# Binding surface of a helix-turn-helix domain from Lacticaseibacillus paracasei

## The site and the starting contacts

The target is an HTH (helix-turn-helix) domain-containing protein from *Lacticaseibacillus paracasei*. Its binding site poses a mixed problem. Target residues Val93, Leu96, Leu97 and Leu100 form a greasy helical strip, with Leu133 and Tyr136 beside it. Around this strip lie polar or charged groups: Glu89, Gln101, Asp132, Arg69 and the loop at Ser65. A binder has to cover the strip and still satisfy its rim.

Target sequence: MRERLTNLLRTLLDSSASSLSDLGKQFNVTTKTIRNEIQVLNEVLAEKSLPLFDIKRGVAYNHISTQQRHSLSDVLDFDSISQGALTPEQRAVYLLLDLLQATQPVYLVDEQEKMQISKSSMDSDLRNLRADLAKYNLTLTTSPKLGAQIEGVLVQIF

Starting binder sequence: MTEEEKKIVKKYKKLFEKNGDKLPPLIKKAMKLEFKDVERTGKAENFIKFVKVFDVEKILLEN

Predicted structure:
């Protein structure tokens, strides 16, 4: 059960939409079983405050972003996590996207905890990211009270 | 995703395939993740914000 449940979650996360019929064939179970297991997965997603899979007309829709998927790494595959501490380059990418997609300033202690890094490593990551963002006239603003966010010139979309 | 959003994502996918190496390494790696995010969620909001913020089209069209 745990192994199939994990593989189902991984499969759902790899696509924007997955047919319950196709999932049933892939895992050699009924569509009713697939529907029930998606409900179990949704309980896990709800506990982590992540978007739920919704099912419409036999199709399961995935609303979880790549950055949000990182929050599920302890559920999905410990081998993926244990195969690599994030490199400085990988941390830079995740930090960039987390800051860019945030609707509110991000607390750096939360980012340290997510990436399981020291304050010294976080300070180094921020210094490097700030330098990279300056090339695009973007400012990384940090404050103990307000957290971190990216500020800069808005590009108008017509 | 709207039809307009689908067209935008498709445009950038073609440009990235042709000229993606013109992007700075950080932006190139982030853009790969943004494409996967669009595929997984069916939403283009974050992708469009990303390409707007970094002016990705200009970089990919530059000689």
């Amino acid at each position: 059960m745990r192994e199939r449940l994990t593989n189902l979650l991984r499969t759902l996360l790899d696509s924007s939409a997955s047919s319950l019929s196709d999932l049933g064939k892939q895992f050699n179970v009924t569509t009713k079983t697939i529907r029930n297991e998606i409900q179990v997965l949704n309980e896990v997603l709800a506990e982590k405050s992540l978007p739920l899979f919704d099912i419409k007309r036999g199709v399961a829709y995935n609303h979880i972003s790549t950055q949000q998927r990182h929050s599920l790494s302890d559920v999905l595959d410990f081998d993926s996590i244990s195969q690599g501490a994030l490199t400085p380059e990988q941390r830079a990418v995740y930090l960039l996207l987390d800051l860019l997609q945030a609707t509110q300033p991000v607390y750096l202690v939360d980012e340290q905890e997510k990436m399981q890094i020291s304050k010294s490593s976080m300070d180094s990551d921020l210094r490097n990211l700030r330098a990279d963002l300056a090339k695009y006239n973007l400012t990384l603003t940090t404050s103990p009270k307000l957290g971190a966010q990216i500020e800069g010139v808005l590009v108008q979309i017509f | 995703m709207t039809e307009e959003e689908k067209k935008i994502v498709k445009k950038y996918k073609k440009l990235f395939e042709k000229n993606g190496d013109k992007l700075p390494p950080l932006i190139k790696k982030a853009m790969k993740l943004e494409f996967k995010d669009v595929e997984r969620t069916g939403k283009a909001e974050n992708f469009i914000k990303f390409v707007k913020v970094f002016d990705v089209e200009k970089i990919l069209l530059e000689n």

The binder is a 63-residue helical minibinder. Its helix 2 runs along the strip, with Leu26, Ala30 and Leu33 facing the target's nonpolar residues and Asp37 and Arg40 reaching the loops. Helix 3 adds Phe50, Val53 and Phe54. All structures and outcomes here are computed; no laboratory affinity measurement supports them. Each round is compared with the reference, the best design so far, which at first is the starting binder.

## Helix 2 and the Leu97–Leu100 strip

**Round 1.** Relative to the reference, Ile27→Tyr/Ala30→Ile/Arg40→Gln is predicted to make a much poorer binder of the target. In the reference, Ile27 touches target Tyr136, Ala30 sits against Leu97, and Arg40 hydrogen-bonds to Thr66 and to the backbone of Leu13. The variant has no reliably modelled placement, so its new contacts cannot be read. One likely factor is the loss of Arg40's charge and reach, but the three swaps are not separated. The reference stands.

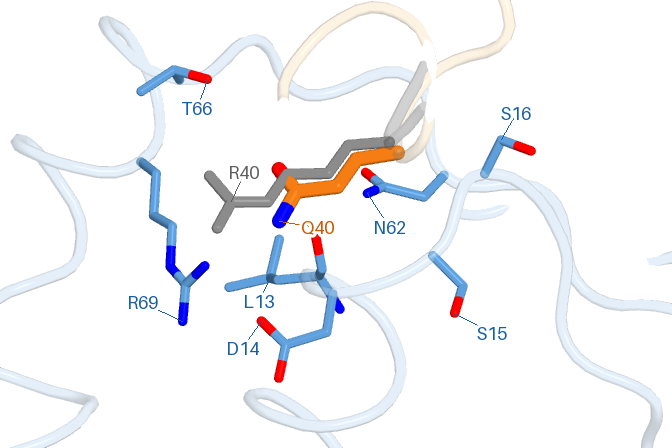
Close-up of Arg40→Gln laid onto the earlier design's pose, with the old side chain gray, the new one orange, and target residues Leu13, Asp14, Ser15, Ser16, Asn62, Thr66 and Arg69 blue. In every panel, a dashed line is a polar contact in that particular model; the discussion ignores those that don't recur across predictions.

**Round 2.** When introduced into this binder, Asp37→Arg/Phe50→Trp is predicted to impair binding severely. Asp37, late in helix 2, lies against target Ser65 and hydrogen-bonds to the backbone of Thr66; Phe50, on helix 3, covers Leu97 and Leu100. Neither replacement can be placed with confidence. Arginine reverses the charge at 37, which plausibly disrupts the loop contact, while tryptophan brings extra bulk to 50. The reference is unchanged.

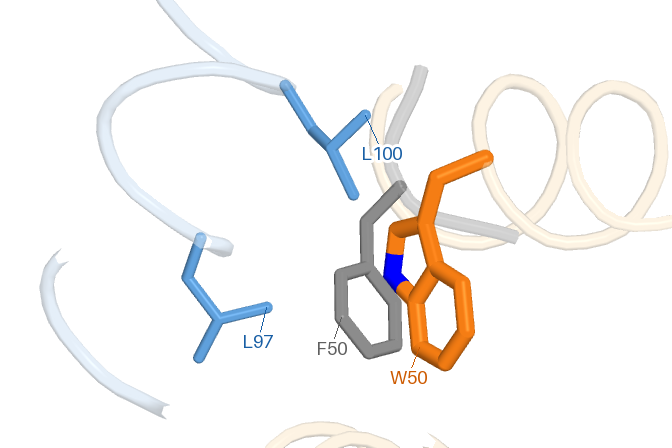
Close-up of Phe50→Trp with target residues Leu97 and Leu100.

## The Glu89 edge and Tyr136

**Round 3.** When Lys29→Asp/Ile59→Met is introduced into the reference, predicted binding to the target is improved. Lys29 had a salt bridge with target Glu89 and contact with Val93; Asp29 keeps only a marginal touch on Val93. At the other end, Ile59 had grazed Tyr136, and Met59 now rests firmly against it. The longer, flexible methionine may repay the lost salt bridge, though the pair was only tested together. Both swaps carry forward into the new reference.

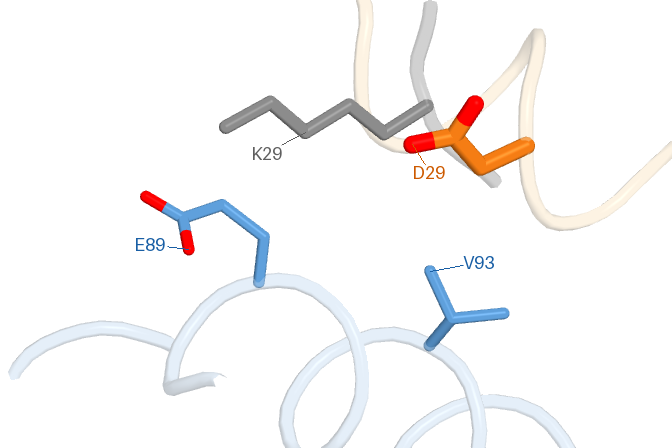
Close-up of Lys29→Asp with target residues Glu89 and Val93.

## The helix 3 face and the Leu133 pocket

**Round 4.** Relative to the reference, Ala30→Tyr/Val53→Trp is predicted to make a far poorer binder. Ala30 is a small residue against target Leu97, and Val53 a modest one against Leu100 and Leu138. Their replacements are both large and aromatic, and the model no longer settles on a binding arrangement. Crowding is the simplest inference, without showing which position suffers more. Neither swap is kept.

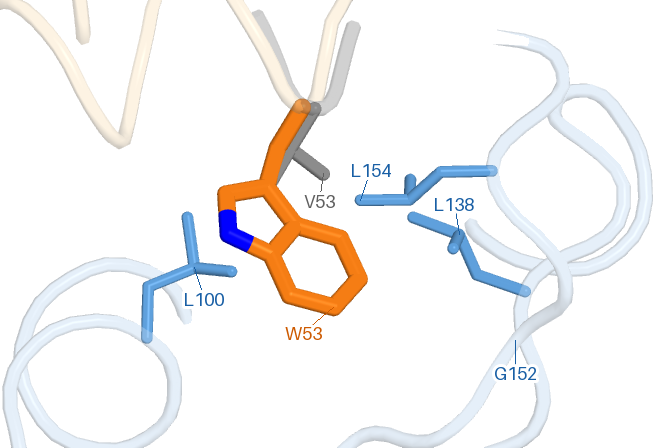
Close-up of Val53→Trp laid onto the earlier design's pose, with target residues Leu100, Leu138, Gly152 and Leu154.

**Round 5.** When introduced into this binder, Leu33→Ser/Asn46→Gln/Phe54→Trp is predicted to impair binding greatly. Leu33 covers target Val93, Tyr94 and Leu97; Asn46 meets Gln101; Phe54 fills the space among Leu96, Leu133, Tyr136 and Leu138. The variant's contacts are unresolved. Serine offers little nonpolar surface where leucine had plenty, a probable cost, but the other two swaps may contribute. The reference stays.

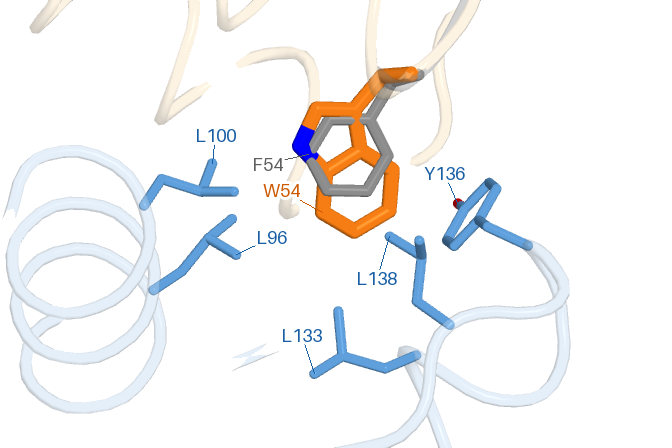
Close-up of Phe54→Trp laid onto the earlier design's pose, with target residues Leu96, Leu100, Leu133, Tyr136 and Leu138.

**Round 6.** When Leu26→Ile/Leu33→Arg/Phe50→Tyr is introduced into the reference, binding is predicted to be weakened drastically. Leu26 lies against target Ala92, Val93, Leu96 and Asp132, Leu33 against Val93, Tyr94 and Leu97, and Phe50 against Leu97 and Leu100. No dependable pose remains to show what replaces these contacts. A charged arginine at 33 is poorly matched to nonpolar neighbors, whereas Leu26→Ile is a subtle change of shape. Their separate effects are unknown, and none is adopted.

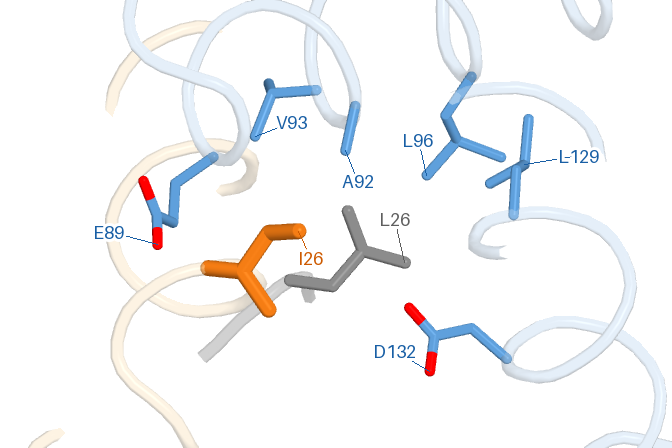
Close-up of Leu26→Ile laid onto the earlier design's pose, with target residues Glu89, Ala92, Val93, Leu96, Leu129 and Asp132.

**Round 7.** Relative to the reference, Ala30→Ile/Phe54→Ile/Met59→Trp is predicted to make a much poorer binder. Before the change, Ala30 meets target Leu97, Phe54 meets Leu96, Leu133, Tyr136 and Leu138, and Met59 meets Tyr136. Afterward the model offers no trustworthy arrangement. Isoleucine at 54 is still nonpolar but lacks the aromatic ring, so greasiness alone may not be enough there. The shared result leaves this tentative, and the reference is retained.

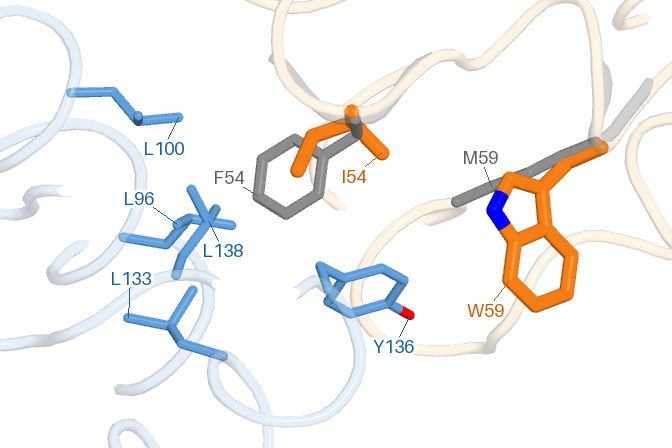
Close-up of Phe54→Ile and Met59→Trp laid onto the earlier design's pose, with target residues Leu96, Leu100, Leu133, Tyr136 and Leu138.

## Helix 1, the Val93 edge and Phe54

**Round 8.** When introduced into this binder, Lys10→Glu/Lys13→Arg has no predicted effect on binding worth noting. Both positions are on helix 1, and neither has a lasting target contact before or after. Even the charge reversal at 10 changes little, as might be expected away from the interface. The swaps are not carried forward.

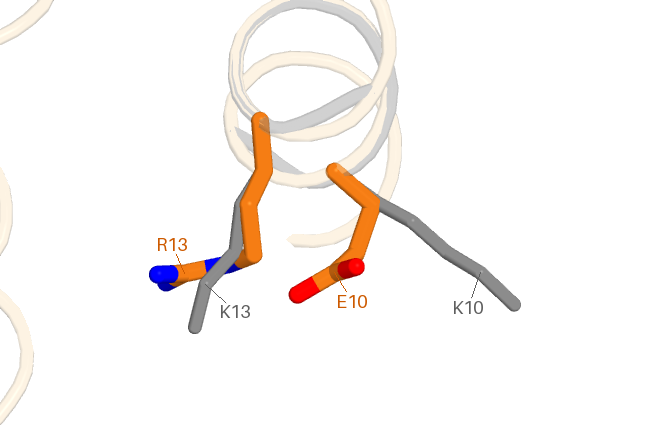
Close-up of Lys10→Glu and Lys13→Arg, with the old binder laid onto the new pose.

**Round 9.** When Asp29→Leu/Phe54→Gln is introduced into the reference, modelled binding is severely weakened. Asp29 has only slight contact with target Val93, while Phe54 occupies the pocket of Leu96, Leu133, Tyr136 and Leu138. The new side chains have no reliable placement. A polar glutamine is a poor match for that largely nonpolar pocket, a likely factor that the leucine at 29 prevents from being isolated. The reference does not change.

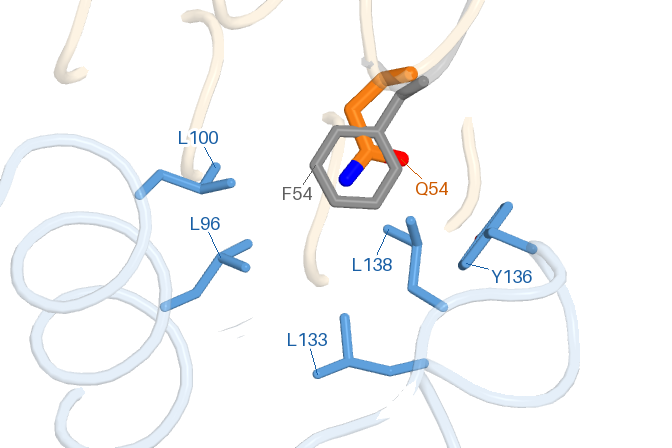
Close-up of Phe54→Gln laid onto the earlier design's pose, with target residues Leu96, Leu100, Leu133, Tyr136 and Leu138.

**Round 10.** Relative to the reference, Asp29→Asn/Asp55→Asn is predicted to make an equivalent binder of the target. Asn29 keeps the same faint touch on target Val93, and position 55, in a loop, has no steady contact either way. Asp37 does regain contact with Ser65 and a hydrogen bond to the backbone of Thr66, while Arg40 comes near the like-charged Arg69. These gains bring no clear predicted benefit. Removing two negative charges seems tolerable, but the reference keeps both aspartates.

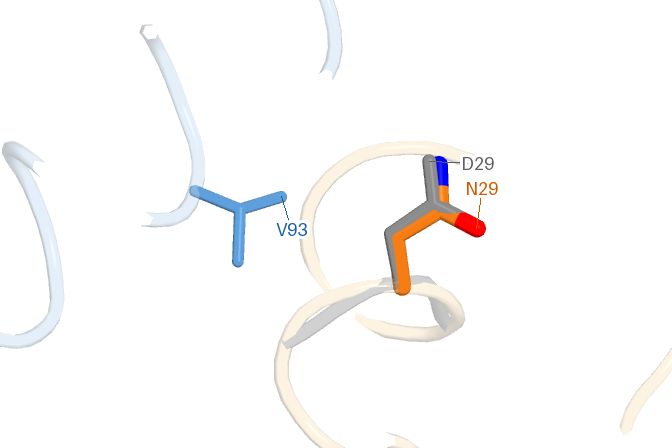
Close-up of Asp29→Asn, with the old binder laid onto the new pose and target residue Val93.

**Round 11.** When introduced into this binder, Leu33→Met/Phe54→Tyr is predicted to impair binding heavily. Leu33 had covered target Val93, Tyr94 and Leu97, and Phe54 had contacted Leu96, Leu133, Tyr136 and Leu138. The variant yields no believable pose. Tyrosine retains the ring but adds a polar hydroxyl, which may be unwelcome in this pocket; methionine's share is unknown. Both swaps are dropped.

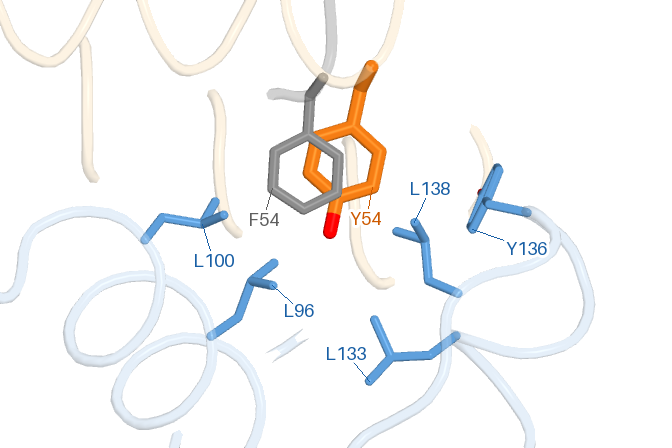
Close-up of Phe54→Tyr with target residues Leu96, Leu100, Leu133, Tyr136 and Leu138.

## The Ser65–Thr66 loop and its neighbors

**Round 12.** When Met31→Leu/Lys36→Glu/Lys43→Asp is introduced into the reference, binding is predicted to be improved. Positions 31 and 43 have no steady target contact before or after, and Glu36 gains just a light touch on target Thr66. The clearer change is at unedited Asp37, which now meets Ser65 and hydrogen-bonds to both Thr66 and its backbone. Better engagement of this loop may account for the gain, but the contacts do not show which swap brings it about. All three carry forward, joining Asp29 and Met59 in the new reference.

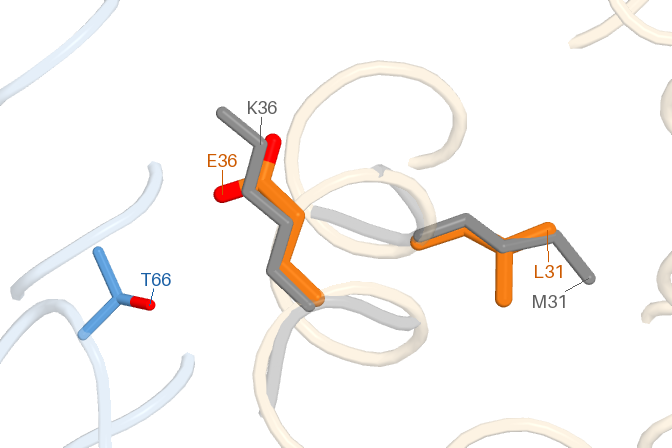
Close-up of Lys36→Glu and Met31→Leu, with the old binder laid onto the new pose and target residue Thr66.

**Round 13.** Relative to the reference, Leu26→Ile/Asp37→Ser/Arg40→Gln is predicted to make a poorer binder. Ile26 keeps target Ala92 and Leu96 but loses Val93 and Asp132. Ser37 and Gln40 have no steady contacts, so the hydrogen bonds that Asp37 and Arg40 made to the Thr66 and Leu13 regions disappear. The pose shifts: Thr41 leaves His63, and Val53 gains Val153. Losing both charged side chains plausibly loosens the hold on the loops, although three swaps share the result. The reference remains.

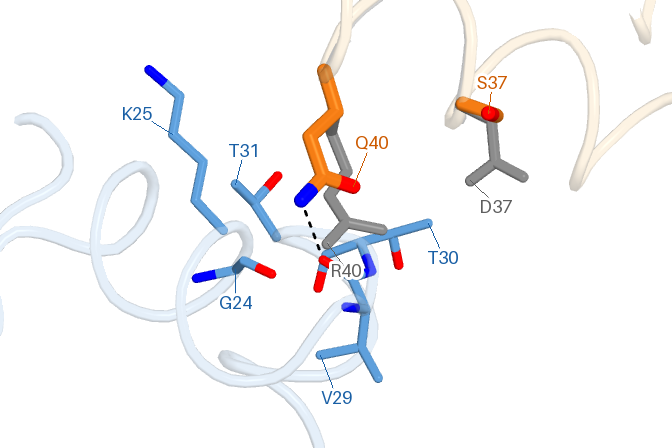
Close-up of Arg40→Gln and Asp37→Ser, with the old binder laid onto the new pose and target residues Gly24, Lys25, Val29, Thr30 and Thr31.

**Round 14.** When introduced into this binder, Leu26→Lys/Arg40→Tyr/Thr41→Tyr is predicted to impair binding profoundly. Leu26 had its nonpolar contacts with target Ala92, Val93 and Leu96, Arg40 its hydrogen bonds to Thr66 and the Leu13 backbone, and Thr41 its contact with Asn62 and His63. None can be traced in the variant, which lacks a dependable pose. Lysine puts a charge where leucine met a mostly greasy surface, a plausible penalty alongside two bulky tyrosines. No swap is retained.

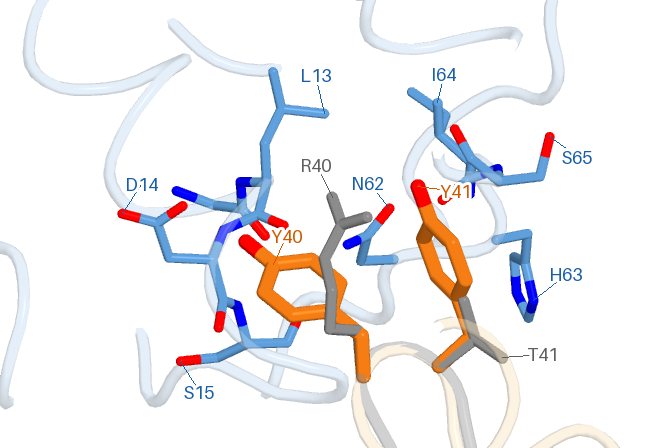
Close-up of Arg40→Tyr and Thr41→Tyr laid onto the earlier design's pose, with target residues Leu12, Leu13, Asp14, Ser15, Asn62, His63, Ile64 and Ser65.

**Round 15.** When Asp29→Met/Asp37→Ser/Thr41→Ala is introduced into the reference, predicted binding is greatly weakened. Met29 gains real contact with target Glu89, Gln90 and Val93. Against that, Ser37 and Ala41 lose steady contact, Leu33 comes away from Val93, and Arg40 loses its hydrogen bonds to the backbones of Leu13 and Ser16. The added nonpolar contact at 29 apparently does not compensate for the weaker loop end. The reference is kept.

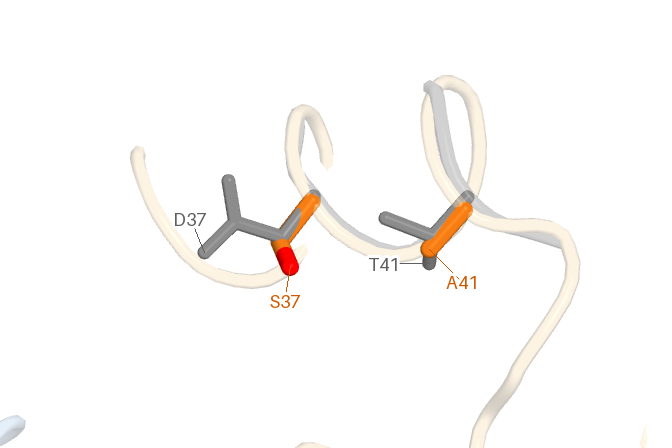
Close-up of Thr41→Ala and Asp37→Ser, with the old binder laid onto the new pose.

## Across helices 2 and 3

**Round 16.** Relative to the reference, Ala30→Leu/Lys49→Ala is predicted to make a far poorer binder. Ala30 rests on target Leu97, and Lys49 hydrogen-bonds to the backbone of Leu100. The new pose is too uncertain to interpret. Alanine cannot supply lysine's side-chain hydrogen bond, and leucine adds bulk at 30; either could matter. Neither swap advances.

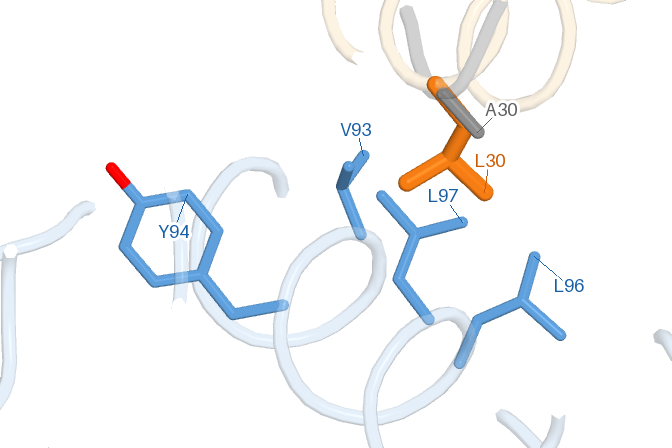
Close-up of Ala30→Leu laid onto the earlier design's pose, with target residues Val93, Tyr94, Leu96 and Leu97.

**Round 17.** When introduced into this binder, Glu34→Lys/Asp37→Ala/Lys49→Arg is predicted to impair binding severely. Glu34 had touched target Leu97 and hydrogen-bonded to Gln101, Asp37 had held Ser65 and Thr66, and Lys49 had bonded to the Leu100 backbone. Their replacements cannot be located reliably. Alanine at 37 removes both charge and hydrogen-bonding ability, a probable loss, though the swaps at 34 and 49 cloud the attribution. The reference stands.

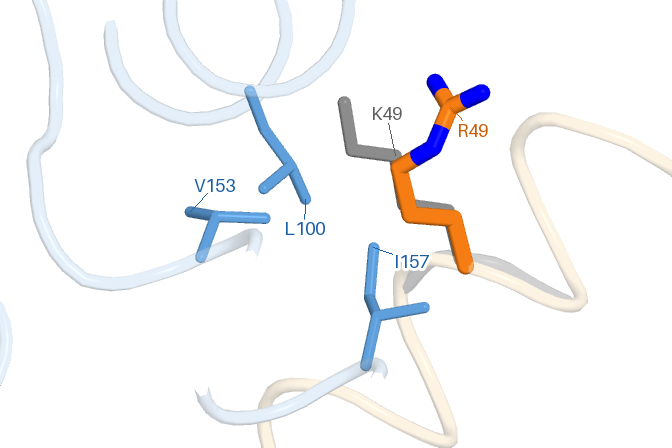
Close-up of Lys49→Arg laid onto the earlier design's pose, with target residues Leu100, Val153 and Ile157.

**Round 18.** When Leu26→Arg/Asp29→Leu/Arg40→His is introduced into the reference, binding is predicted to be weakened very strongly. Leu26 had lain against target Ala92, Val93, Leu96 and Asp132, Asp29 had only brushed Val93, and Arg40 had bonded to Thr66 and the Leu13 backbone. The variant's contacts are indeterminate. Placing a charge at 26 while shortening the side chain at 40 plausibly harms both ends of helix 2, but the effects are not separated. The swaps are rejected.

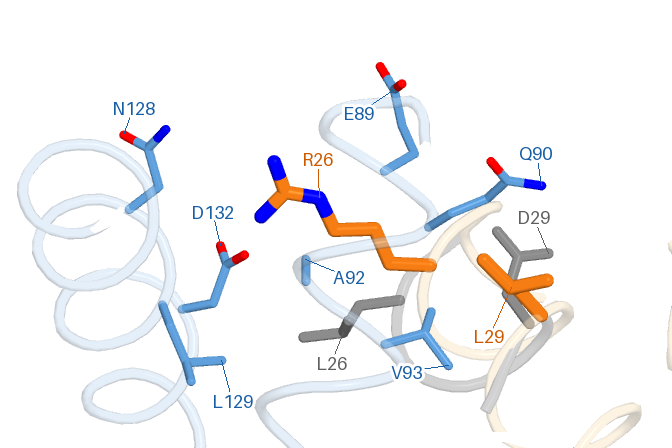
Close-up of Leu26→Arg and Asp29→Leu laid onto the earlier design's pose, with target residues Glu89, Gln90, Ala92, Val93, Asn128, Leu129 and Asp132.

The best design overall is therefore the reference from Round 12, carrying Lys29→Asp, Met31→Leu, Lys36→Glu, Lys43→Asp and Ile59→Met. It is predicted to bind far better than the starting binder.

Final binder sequence: MTEEEKKIVKKYKKLFEKNGDKLPPLIKDALKLEFEDVERTGDAENFIKFVKVFDVEKMLLEN

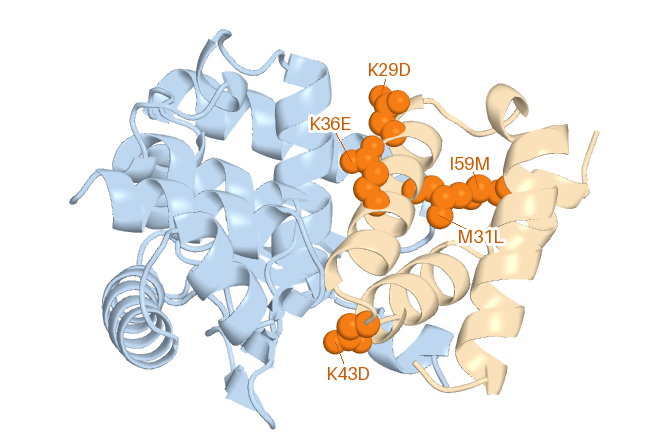
The whole final complex, with the target pale blue, the binder pale orange, and the side chains that differ from the start shown as orange spheres.

## What this target wants from a binder

The predictions favor a nonpolar center held by polar contacts at its edge. Leu26 and Leu33 suit the surface around target Val93, Leu96 and Leu97; no replacement at either position helps, whether polar, charged or merely reshaped. Ala30 is best left small, since isoleucine, leucine and tyrosine all appear in much weaker designs. Phe54 seems closely matched to the pocket of Leu96, Leu133, Tyr136 and Leu138: tryptophan, isoleucine, glutamine and tyrosine all accompany large losses. Phe50 is also best retained, and Val53 should not be enlarged to tryptophan. Met59 appears useful against Tyr136.

At the loop end, an acidic Asp37 is favored for Ser65 and Thr66, and a long, positively charged Arg40 for Thr66 and the Leu13 backbone. Keeping Glu34, Thr41 and Lys49 is the safer choice. Position 29 does not need its original salt bridge to Glu89: aspartate and asparagine are both tolerated, while leucine and methionine occur only in much weaker designs. Helix 1 positions 10 and 13 have room to vary.

These lessons carry one main doubt. Every round combines swaps, so the evidence for any single position is indirect, strongest where different replacements at the same place keep giving the same predicted result.